# Antibody Fv variants against an Acetobacteraceae transposase

The target is a transposase from Acetobacteraceae, possibly a single domain of it.

Target sequence: MGHNYAKPLTSGQKMERLLGRIPPSWHVVMERLAGDAMWRALAHAPGQNGAWSDPHPDPADALEDSWRRNRTVAV

Starting Fv, numbered sequentially along each chain: VH: QVQLVQSGAEVKKPGASVKVSCKAFGYTFTSYYLHWVRQAPGQGLEWVGWIKPSSGGTWYAQKFQGRVTMTRDTSISTAYMELSRLRSDDTAVYYCARELVADVGTYAMGYWGQGTMVTVSS VL: DIQMTQSPSSVSASVGDRVTIACRASQSVFKELNWYQQRPGKAPQLLIYAASELHSGVPSRFSGSGSGTDFTLTINSLQPEDFATYYCQQDYFIPETFGGGTKLEIK

Computed backbone of the complex, before any changes:
Amino acid sequence: MGHNYAKPLTSGQKMERLLGRIPPSWHVVMERLAGDAMWRALAHAPGQNGAWSDPHPDPADALEDSWRRNRTVAV
Amino acid sequence: QVQLVQSGAEVKKPGASVKVSCKAFGYTFTSYYLHWVRQAPGQGLEWVGWIKPSSGGTWYAQKFQGRVTMTRDTSISTAYMELSRLRSDDTAVYYCARELVADVGTYAMGYWGQGTMVTVSS
Amino acid sequence: DIQMTQSPSSVSASVGDRVTIACRASQSVFKELNWYQQRPGKAPQLLIYAASELHSGVPSRFSGSGSGTDFTLTINSLQPEDFATYYCQQDYFIPETFGGGTKLEIK
């Protein structure tokens, strides 16, 4: 299911905003989970492990989940 | 109209726990992160952490790690913050606040509860 | 953690004055800087988000500017209802952090 706002963003628009917000030096990995049509993501600063997202049907939601978990001050 | 209504004032002794509630009205409770922020009398604002109501996931500022627990009950659109092992410097007004938007445009706290005074006195 | 430094800590001004409040972050928070107003005895209220965007219903006499580490809130033509404490807050990094506040008092 997509977003349910008055003017909802498409998955692509959400992804574009996230990629513009995440520092360009960070590593971003997107993984599609076989069998579930689900995604998980890892966005992390170089030299940090970071936390993976929970599985999400929308890859933009997976990326946001990982970003929100890992946006601590870099070493 | 978005509204966050918090539980009433609490007076506690040192060593006790307190659990503050925050009931949400006028929006889809599970679509937005909620934050908890406190303010000691005459002092500034201090961020405690956030909860994602859809999953129950949380993130706590290090100062509160091990003493704070944030939970929610999605069936009644209510978030909770519990602070244990209270001490006098936990005396503060505790606010819940919802993010302004559900997307990634900003994480600003757009809507605030009225606050809950927690007084810890020996 | 990101340290947010506000100046001045207090200011006295008259109705009609122009007031500027500064906020400095210990490292870049890009444009992820918010301003809140808190009237005595009330919860904070969002004024400005993303450094310069006015929240719905906020009078146009309020404006925000800056990016990176240095930010300002400007109130043009101060009104009686503007006597409050103002807080900046960064939301780019966790833990999210507030400035120490600026109390605006009537002369």

All structures and binding outcomes here are computed predictions, not measurements.

## Heavy-chain Y33D + V104Q

Q: Heavy-chain Tyr33 rests against target Arg68, and Val104 against target Arg17, Leu18 and Glu64. What does Y33D + V104Q do?

A: It is expected to reduce affinity sharply, so the starting design remains the running best. No reliable pose emerges. Making two packing residues polar may be the cause, but their effects cannot be separated.

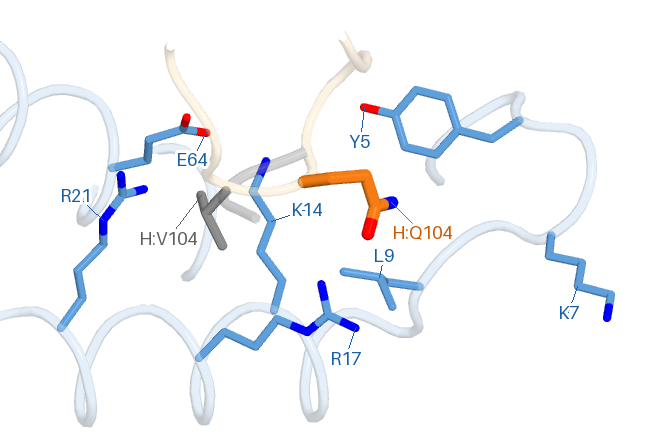
Heavy-chain V104Q overlaid on the earlier pose, with the old side chain gray, the new one orange and target residues, including Arg17, Arg21 and Glu64, blue. Dashes in these pictures mark polar contacts in a single prediction; the text counts only contacts that most of the models share.

## Heavy-chain Y33S + G105Y

Q: Heavy-chain Tyr33 contacts target Arg68, while Gly105 only grazes target Arg17 and Arg21. How does Y33S + G105Y fare?

A: Predicted binding is about the same, and neither substitution is kept. Ser33 loses the contact, while Tyr105 meets target His3 and its backbone hydrogen-bonds to Arg21. Gains and losses may cancel.

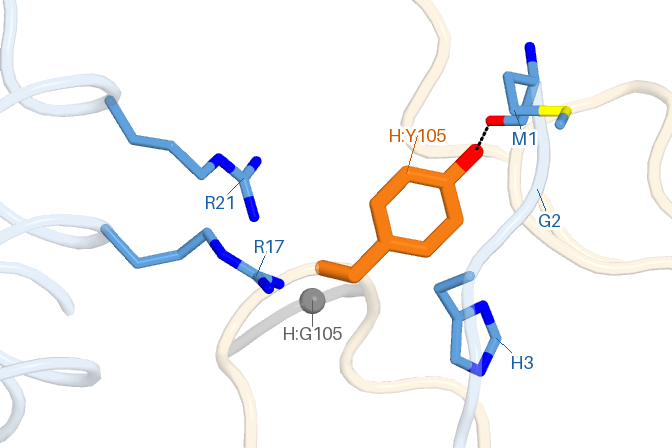
Heavy-chain G105Y with target His3, Arg17 and Arg21.

## Heavy-chain E99R + A102V, light-chain E32D

Q: Heavy-chain Glu99 and light-chain Glu32 form salt bridges with target Arg68 and Arg21, respectively; heavy-chain Ala102 has no consistent partner. What follows from these substitutions?

A: The variant is a far poorer predicted binder and is dropped. Its placement is uncertain, though Arg99 would plausibly repel target Arg68, and the shorter Asp32 might not reach Arg21.

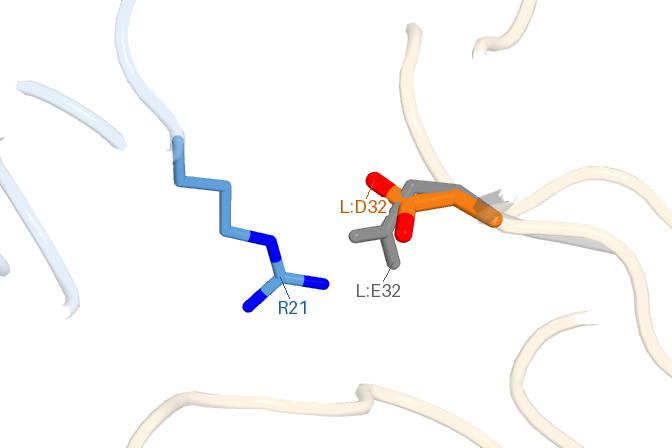
Light-chain E32D overlaid on the earlier pose, with target Arg21.

## Heavy-chain Y33R + Y107N, light-chain I94E

Q: Heavy-chain Tyr33 touches target Arg68, and Tyr107 sits among target Arg21, Trp67, Arg68 and Arg71. Light-chain Ile94 meets target Arg71 and Thr72. What if all three change?

A: The modelled interaction gets much weaker, and the running best stands. No dependable pose is found. Losing two rings and adding positive charge near arginines are likely contributors.

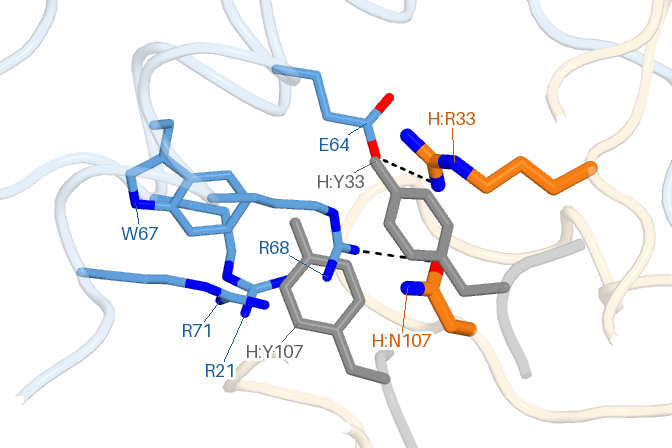
Heavy-chain Y107N + Y33R with target Arg21, Trp67, Arg68 and Arg71.

## Light-chain F30K

Q: Light-chain Phe30 has no lasting contact with the target. What does lysine do here?

A: F30K is expected to enhance affinity and becomes the running best. Lys30 hydrogen-bonds to the backbone of target Gly20 and Arg21. Its flexible side chain ends in a donor that phenylalanine lacks, which probably explains the gain, along with new heavy-chain contacts such as a salt bridge from Lys52 to target Asp65.

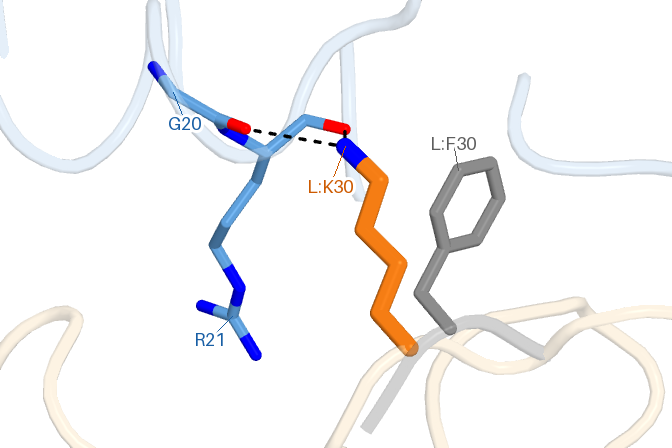
Light-chain F30K with target Gly20 and Arg21.

## Heavy-chain G105Y, light-chain Y49S

Q: The backbone of heavy-chain Gly105 now hydrogen-bonds to target Tyr5, and light-chain Tyr49 brushes target His3. How does G105Y + Y49S compare?

A: Predicted affinity hardly moves, and the pair is not retained. Tyr105 lies against target His3, Tyr5 and Arg17, while Ser49 skims Tyr5. Added contact evidently need not mean a better design.

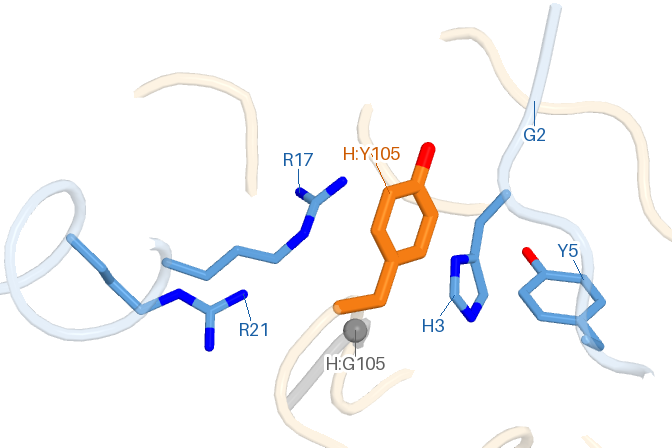
Heavy-chain G105Y with target His3, Tyr5, Arg17 and Arg21.

## Heavy-chain S55D + V104W

Q: Heavy-chain Ser55 hydrogen-bonds to target Asp54, and Val104 nestles among target Lys14, Arg17, Leu18 and Glu64. What is the effect of S55D + V104W?

A: The variant is predicted to bind more weakly and is set aside. Asp55 puts negative charge beside target Asp54, and Trp104 trades target Arg17 for Ala60. Repulsion, bulk or both could be responsible.

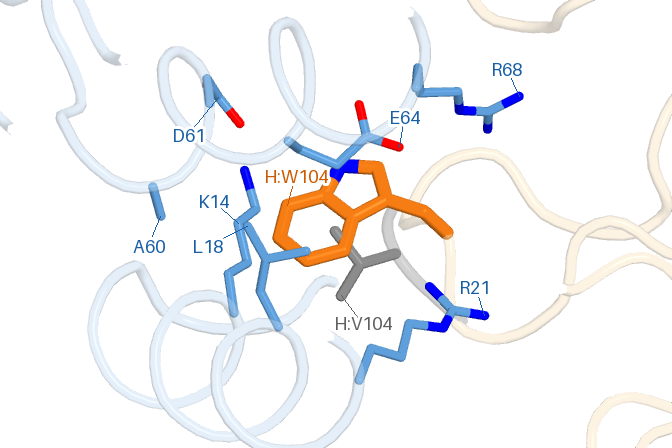
Heavy-chain V104W with target Lys14, Leu18, Ala60 and Glu64.

## Heavy-chain G57Y, light-chain I94G

Q: Heavy-chain Gly57 lacks a regular partner. Light-chain Ile94 touches target Arg71 and Thr72 and shares a backbone hydrogen bond with Arg71. What does G57Y + I94G bring?

A: The modelled interface improves, and both substitutions carry forward. Tyr57 lies against target Arg69, Gly94 keeps the backbone bond, and heavy-chain Trp59 picks up target Thr72. The new aromatic packing may outweigh the lost isoleucine contacts.

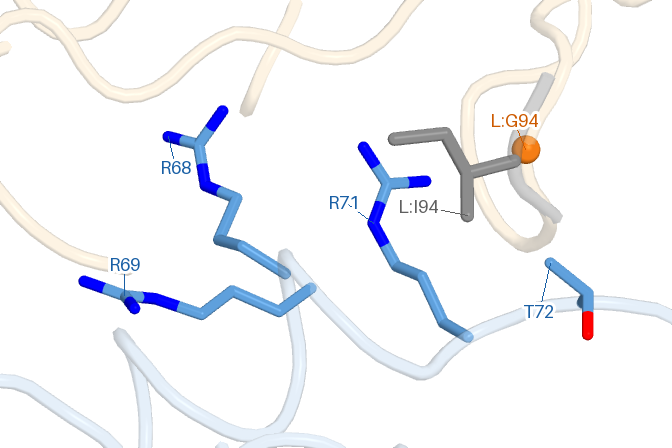
Light-chain I94G with target Arg69, Arg71 and Thr72.

## Heavy-chain V101A

Q: Heavy-chain Val101 touches target Ala6. What happens when it shrinks to alanine?

A: The modelled interaction is essentially unchanged, so valine stays in the running best. Ala101 holds no consistent contact, suggesting that packing against target Ala6 contributes little.

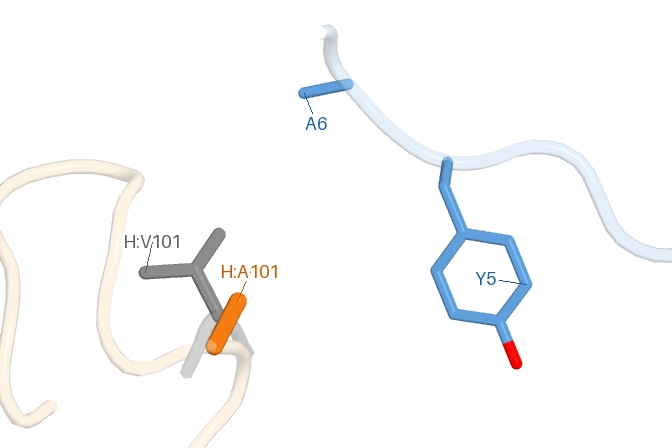
Heavy-chain V101A with target Tyr5 and Ala6.

## Heavy-chain Y57I, light-chain E53Y + F93Q

Q: Heavy-chain Tyr57 contacts target Arg69. Light-chain Glu53 meets target Gly2 and His3, and Phe93 covers target Arg71, Thr72 and Val73. How does replacing all three turn out?

A: Predicted binding is far weaker, and the variant is discarded. Without a trustworthy pose, lost aromatic packing at positions 57 and 93 is only a possible explanation.

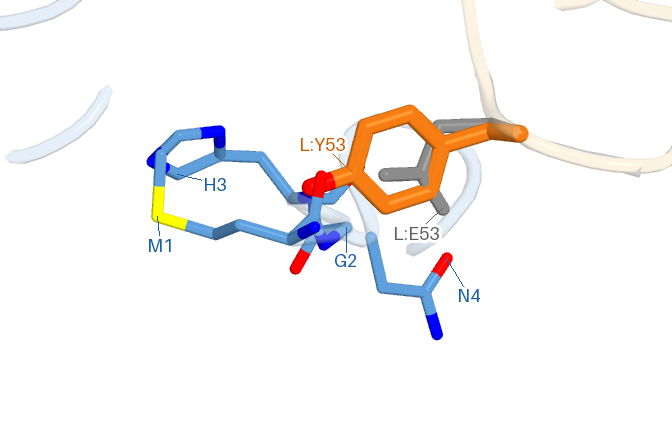
Light-chain E53Y overlaid on the earlier pose, with target Gly2, His3 and Asn4.

## Heavy-chain W50Y + V101A, light-chain G94I

Q: Heavy-chain Trp50 leans on target Arg68 and Val101 on target Ala6, while light-chain Gly94 bonds to the backbone of target Arg71. What does this combination do?

A: It yields a better predicted binder, the new running best. Ile94 again contacts target Arg71 and Thr72, Ala101 meets target Tyr5, and Tyr50 only grazes target Arg68 and Arg69. Restored isoleucine packing is a plausible contributor, since V101A alone was neutral, but no variant isolates it.

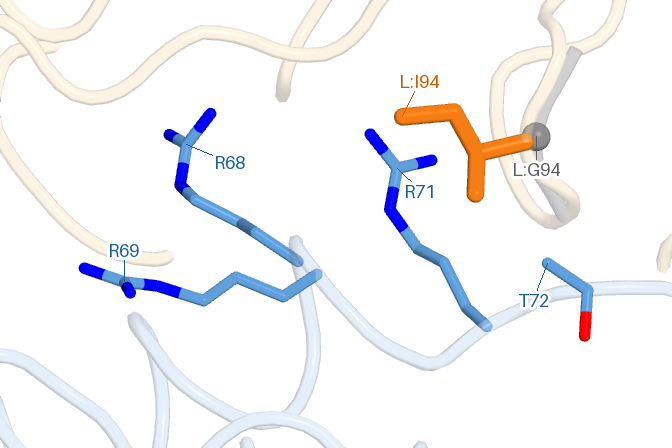
Light-chain G94I with target Arg68, Arg69, Arg71 and Thr72.

## Heavy-chain Y57Q, light-chain E53M

Q: Heavy-chain Tyr57 rests on target Arg69, while light-chain Glu53 now has no stable partner. How does Y57Q + E53M fare?

A: The modelled interface deteriorates, and neither change is kept. Gln57 scarcely reaches target Arg69, Met53 finds no steady partner, and heavy-chain Lys52 loses its salt bridge to target Asp54. The missing ring seems the likelier cause.

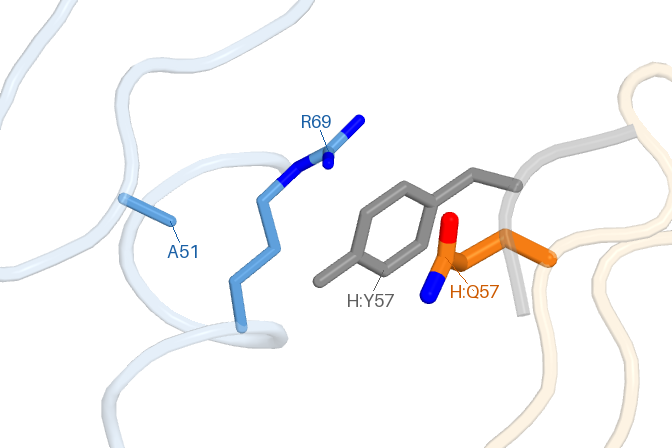
Heavy-chain Y57Q with target Ala51 and Arg69.

## Heavy-chain Y50L + L100F, light-chain F93Y

Q: Heavy-chain Tyr50 skims target Arg68 and Arg69, Leu100 touches target Tyr5, and light-chain Phe93 touches target Val73. What comes of substituting them together?

A: Affinity is expected to fall, so the running best stands. Tyr93 contacts target Thr72 as well as Val73, but neither Leu50 nor Phe100 stays against the target. Lost heavy-chain packing may outweigh the light-chain addition.

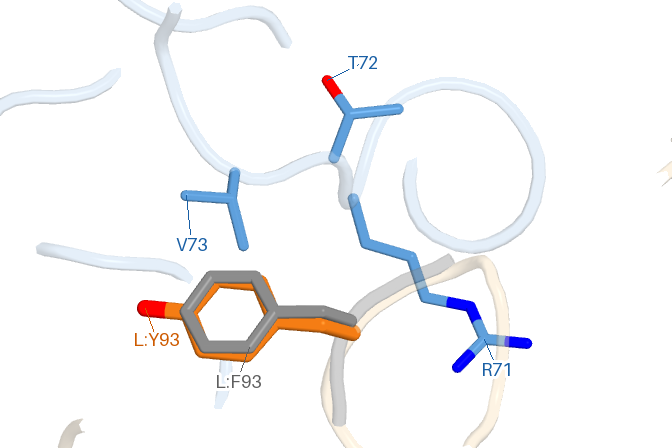
Light-chain F93Y with target Arg71, Thr72 and Val73.

## Heavy-chain G105N + Y107F, light-chain E32L

Q: Heavy-chain Gly105 brushes target Arg17 and Arg21, Tyr107 hydrogen-bonds to target Arg21 and Glu64, and light-chain Glu32 pairs with Arg21. What do these substitutions do?

A: The variant is predicted to bind much more weakly and is dropped. Asn105 touches target Arg17 and Phe107 keeps most ring contacts, but the tyrosine's hydrogen bonds and the Glu32 salt bridge vanish, as do the bonds from light-chain Lys30. Target Arg21 probably needs polar partners that phenylalanine and leucine cannot supply.

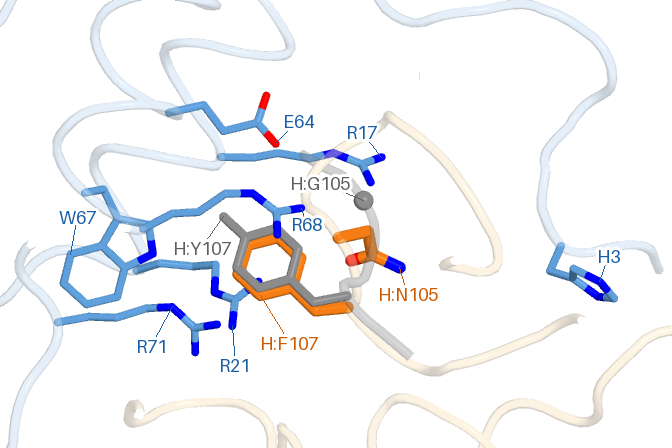
Heavy-chain Y107F + G105N with target Arg17, Arg21, Glu64 and Trp67.

## Light-chain D91Q

Q: In the running best, light-chain Asp91 hydrogen-bonds through its backbone to target Arg71. What is the effect of glutamine?

A: Predicted affinity stays level, and aspartate is retained. Gln91 makes the same bond, which presumably depends little on the side chain.

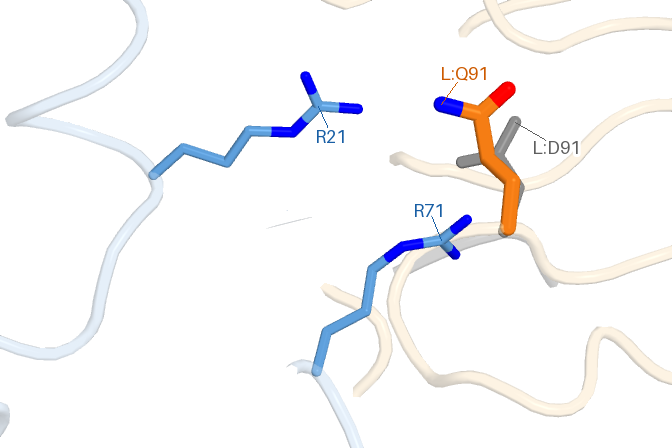
Light-chain D91Q with target Arg21 and Arg71.

## Heavy-chain Y33R + V104I + G105A

Q: Heavy-chain Tyr33 meets target Arg68, Val104 contacts target Lys14, Arg17 and Glu64, and Gly105 grazes target Arg17 and Arg21. How does this variant compare?

A: It is a much poorer predicted binder and is not kept. The pose shifts, with Arg33 pairing with target Glu64 but sitting near Arg68. Ile104 touches target Lys14 and Leu18, and heavy-chain Lys52 loses its salt bridges to target Asp54 and Asp65. Repulsion and extra loop bulk may both displace the antibody.

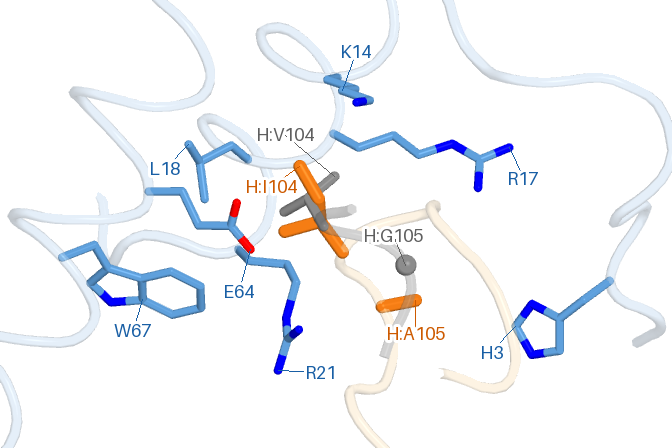
Heavy-chain V104I + G105A with target Lys14, Arg17, Leu18 and Arg21.

## Heavy-chain D103M + Y107R, light-chain Y49G

Q: Heavy-chain Asp103 touches target Leu9, and Tyr107 lies among target Arg21, Glu64, Trp67, Arg68 and Arg71. Light-chain Tyr49 skims target His3 and Tyr5. What if all three are replaced?

A: The modelled interface deteriorates severely, leaving the running best in place. Met103 contacts target Asp61, and Gly49 has no steady contact. Arg107 forms a salt bridge with target Glu64 but sits close to Arg21, Arg68 and Arg71, where repulsion likely dominates.

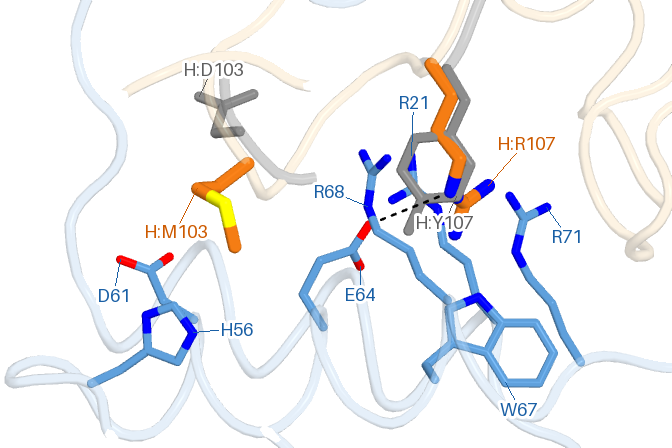
Heavy-chain Y107R + D103M with target Arg21, Asp61, Glu64, Arg68 and Arg71.

## Heavy-chain Y57N, light-chain Y92F

Q: Heavy-chain Tyr57 lies against target Arg69. Light-chain Tyr92 touches target Arg21 and Trp67 and hydrogen-bonds to the Arg21 backbone. What does Y57N + Y92F do?

A: It is expected to reduce affinity greatly and is rejected. Asn57 leaves target Arg69 and bonds to Asp54, while heavy-chain Lys52 loses its salt bridges. Phe92 keeps its packing but has no hydroxyl for the target Arg21 backbone. Either substitution could be responsible.

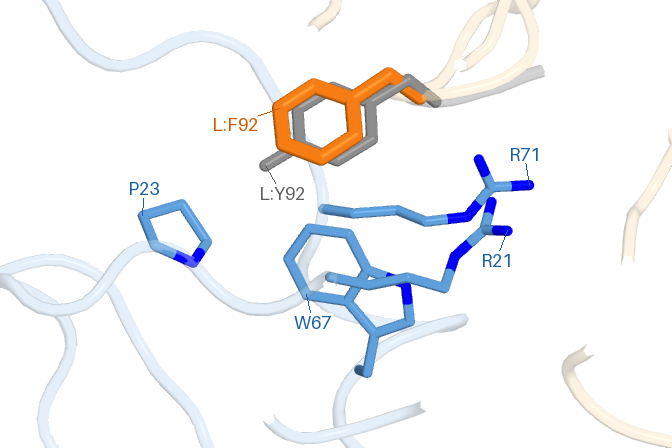
Light-chain Y92F with target Arg21, Pro23, Trp67 and Arg71.

## The overall best design

The best variant carries heavy-chain W50Y + G57Y + V101A and light-chain F30K, and is predicted to bind far more tightly than the start.

Final sequence: VH: QVQLVQSGAEVKKPGASVKVSCKAFGYTFTSYYLHWVRQAPGQGLEWVGYIKPSSGYTWYAQKFQGRVTMTRDTSISTAYMELSRLRSDDTAVYYCARELAADVGTYAMGYWGQGTMVTVSS VL: DIQMTQSPSSVSASVGDRVTIACRASQSVKKELNWYQQRPGKAPQLLIYAASELHSGVPSRFSGSGSGTDFTLTINSLQPEDFATYYCQQDYFIPETFGGGTKLEIK

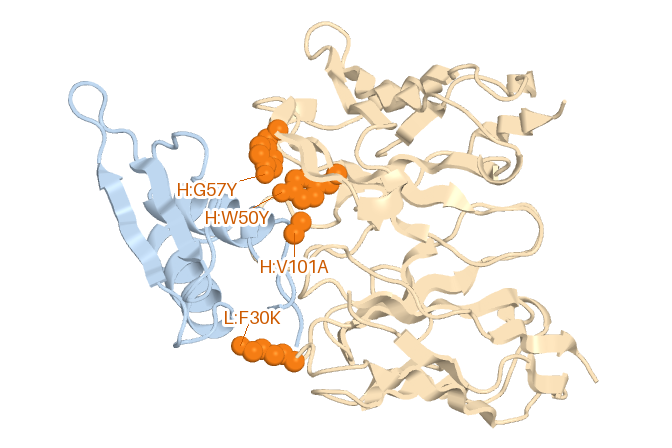
The whole final complex, with the target pale blue, the binder pale orange and side chains that differ from the start as orange spheres.

## What this target wants from a binder

The predictions favor aromatic rings and polar partners around the target's arginines, although most positions were changed only in combination. Heavy-chain Tyr107 is central, offering a ring to target Arg21, Trp67, Arg68 and Arg71 and hydrogen bonds to Arg21 and Glu64. Heavy-chain Tyr57 covers target Arg69. Light-chain Glu32, heavy-chain Glu99 and light-chain Glu96 balance target Arg21, Arg68 and Arg71, respectively.

On the light chain, the models favor donors at Lys30 and Tyr92 for the target backbone around Arg21, and hydrophobic Phe93 and Ile94 along target Arg71 to Val73. On the heavy chain, they favor a compact hydrophobic residue at Val104, and Lys52 paired with target Asp54 and Asp65. Heavy-chain position 101 and light-chain position 91 tolerate the substitutions tried.

The predictions argue against arginine at heavy-chain 33, 99 or 107, an acid beside target Asp54, losing the ring at heavy-chain 57, and stripping polar partners from target Arg21.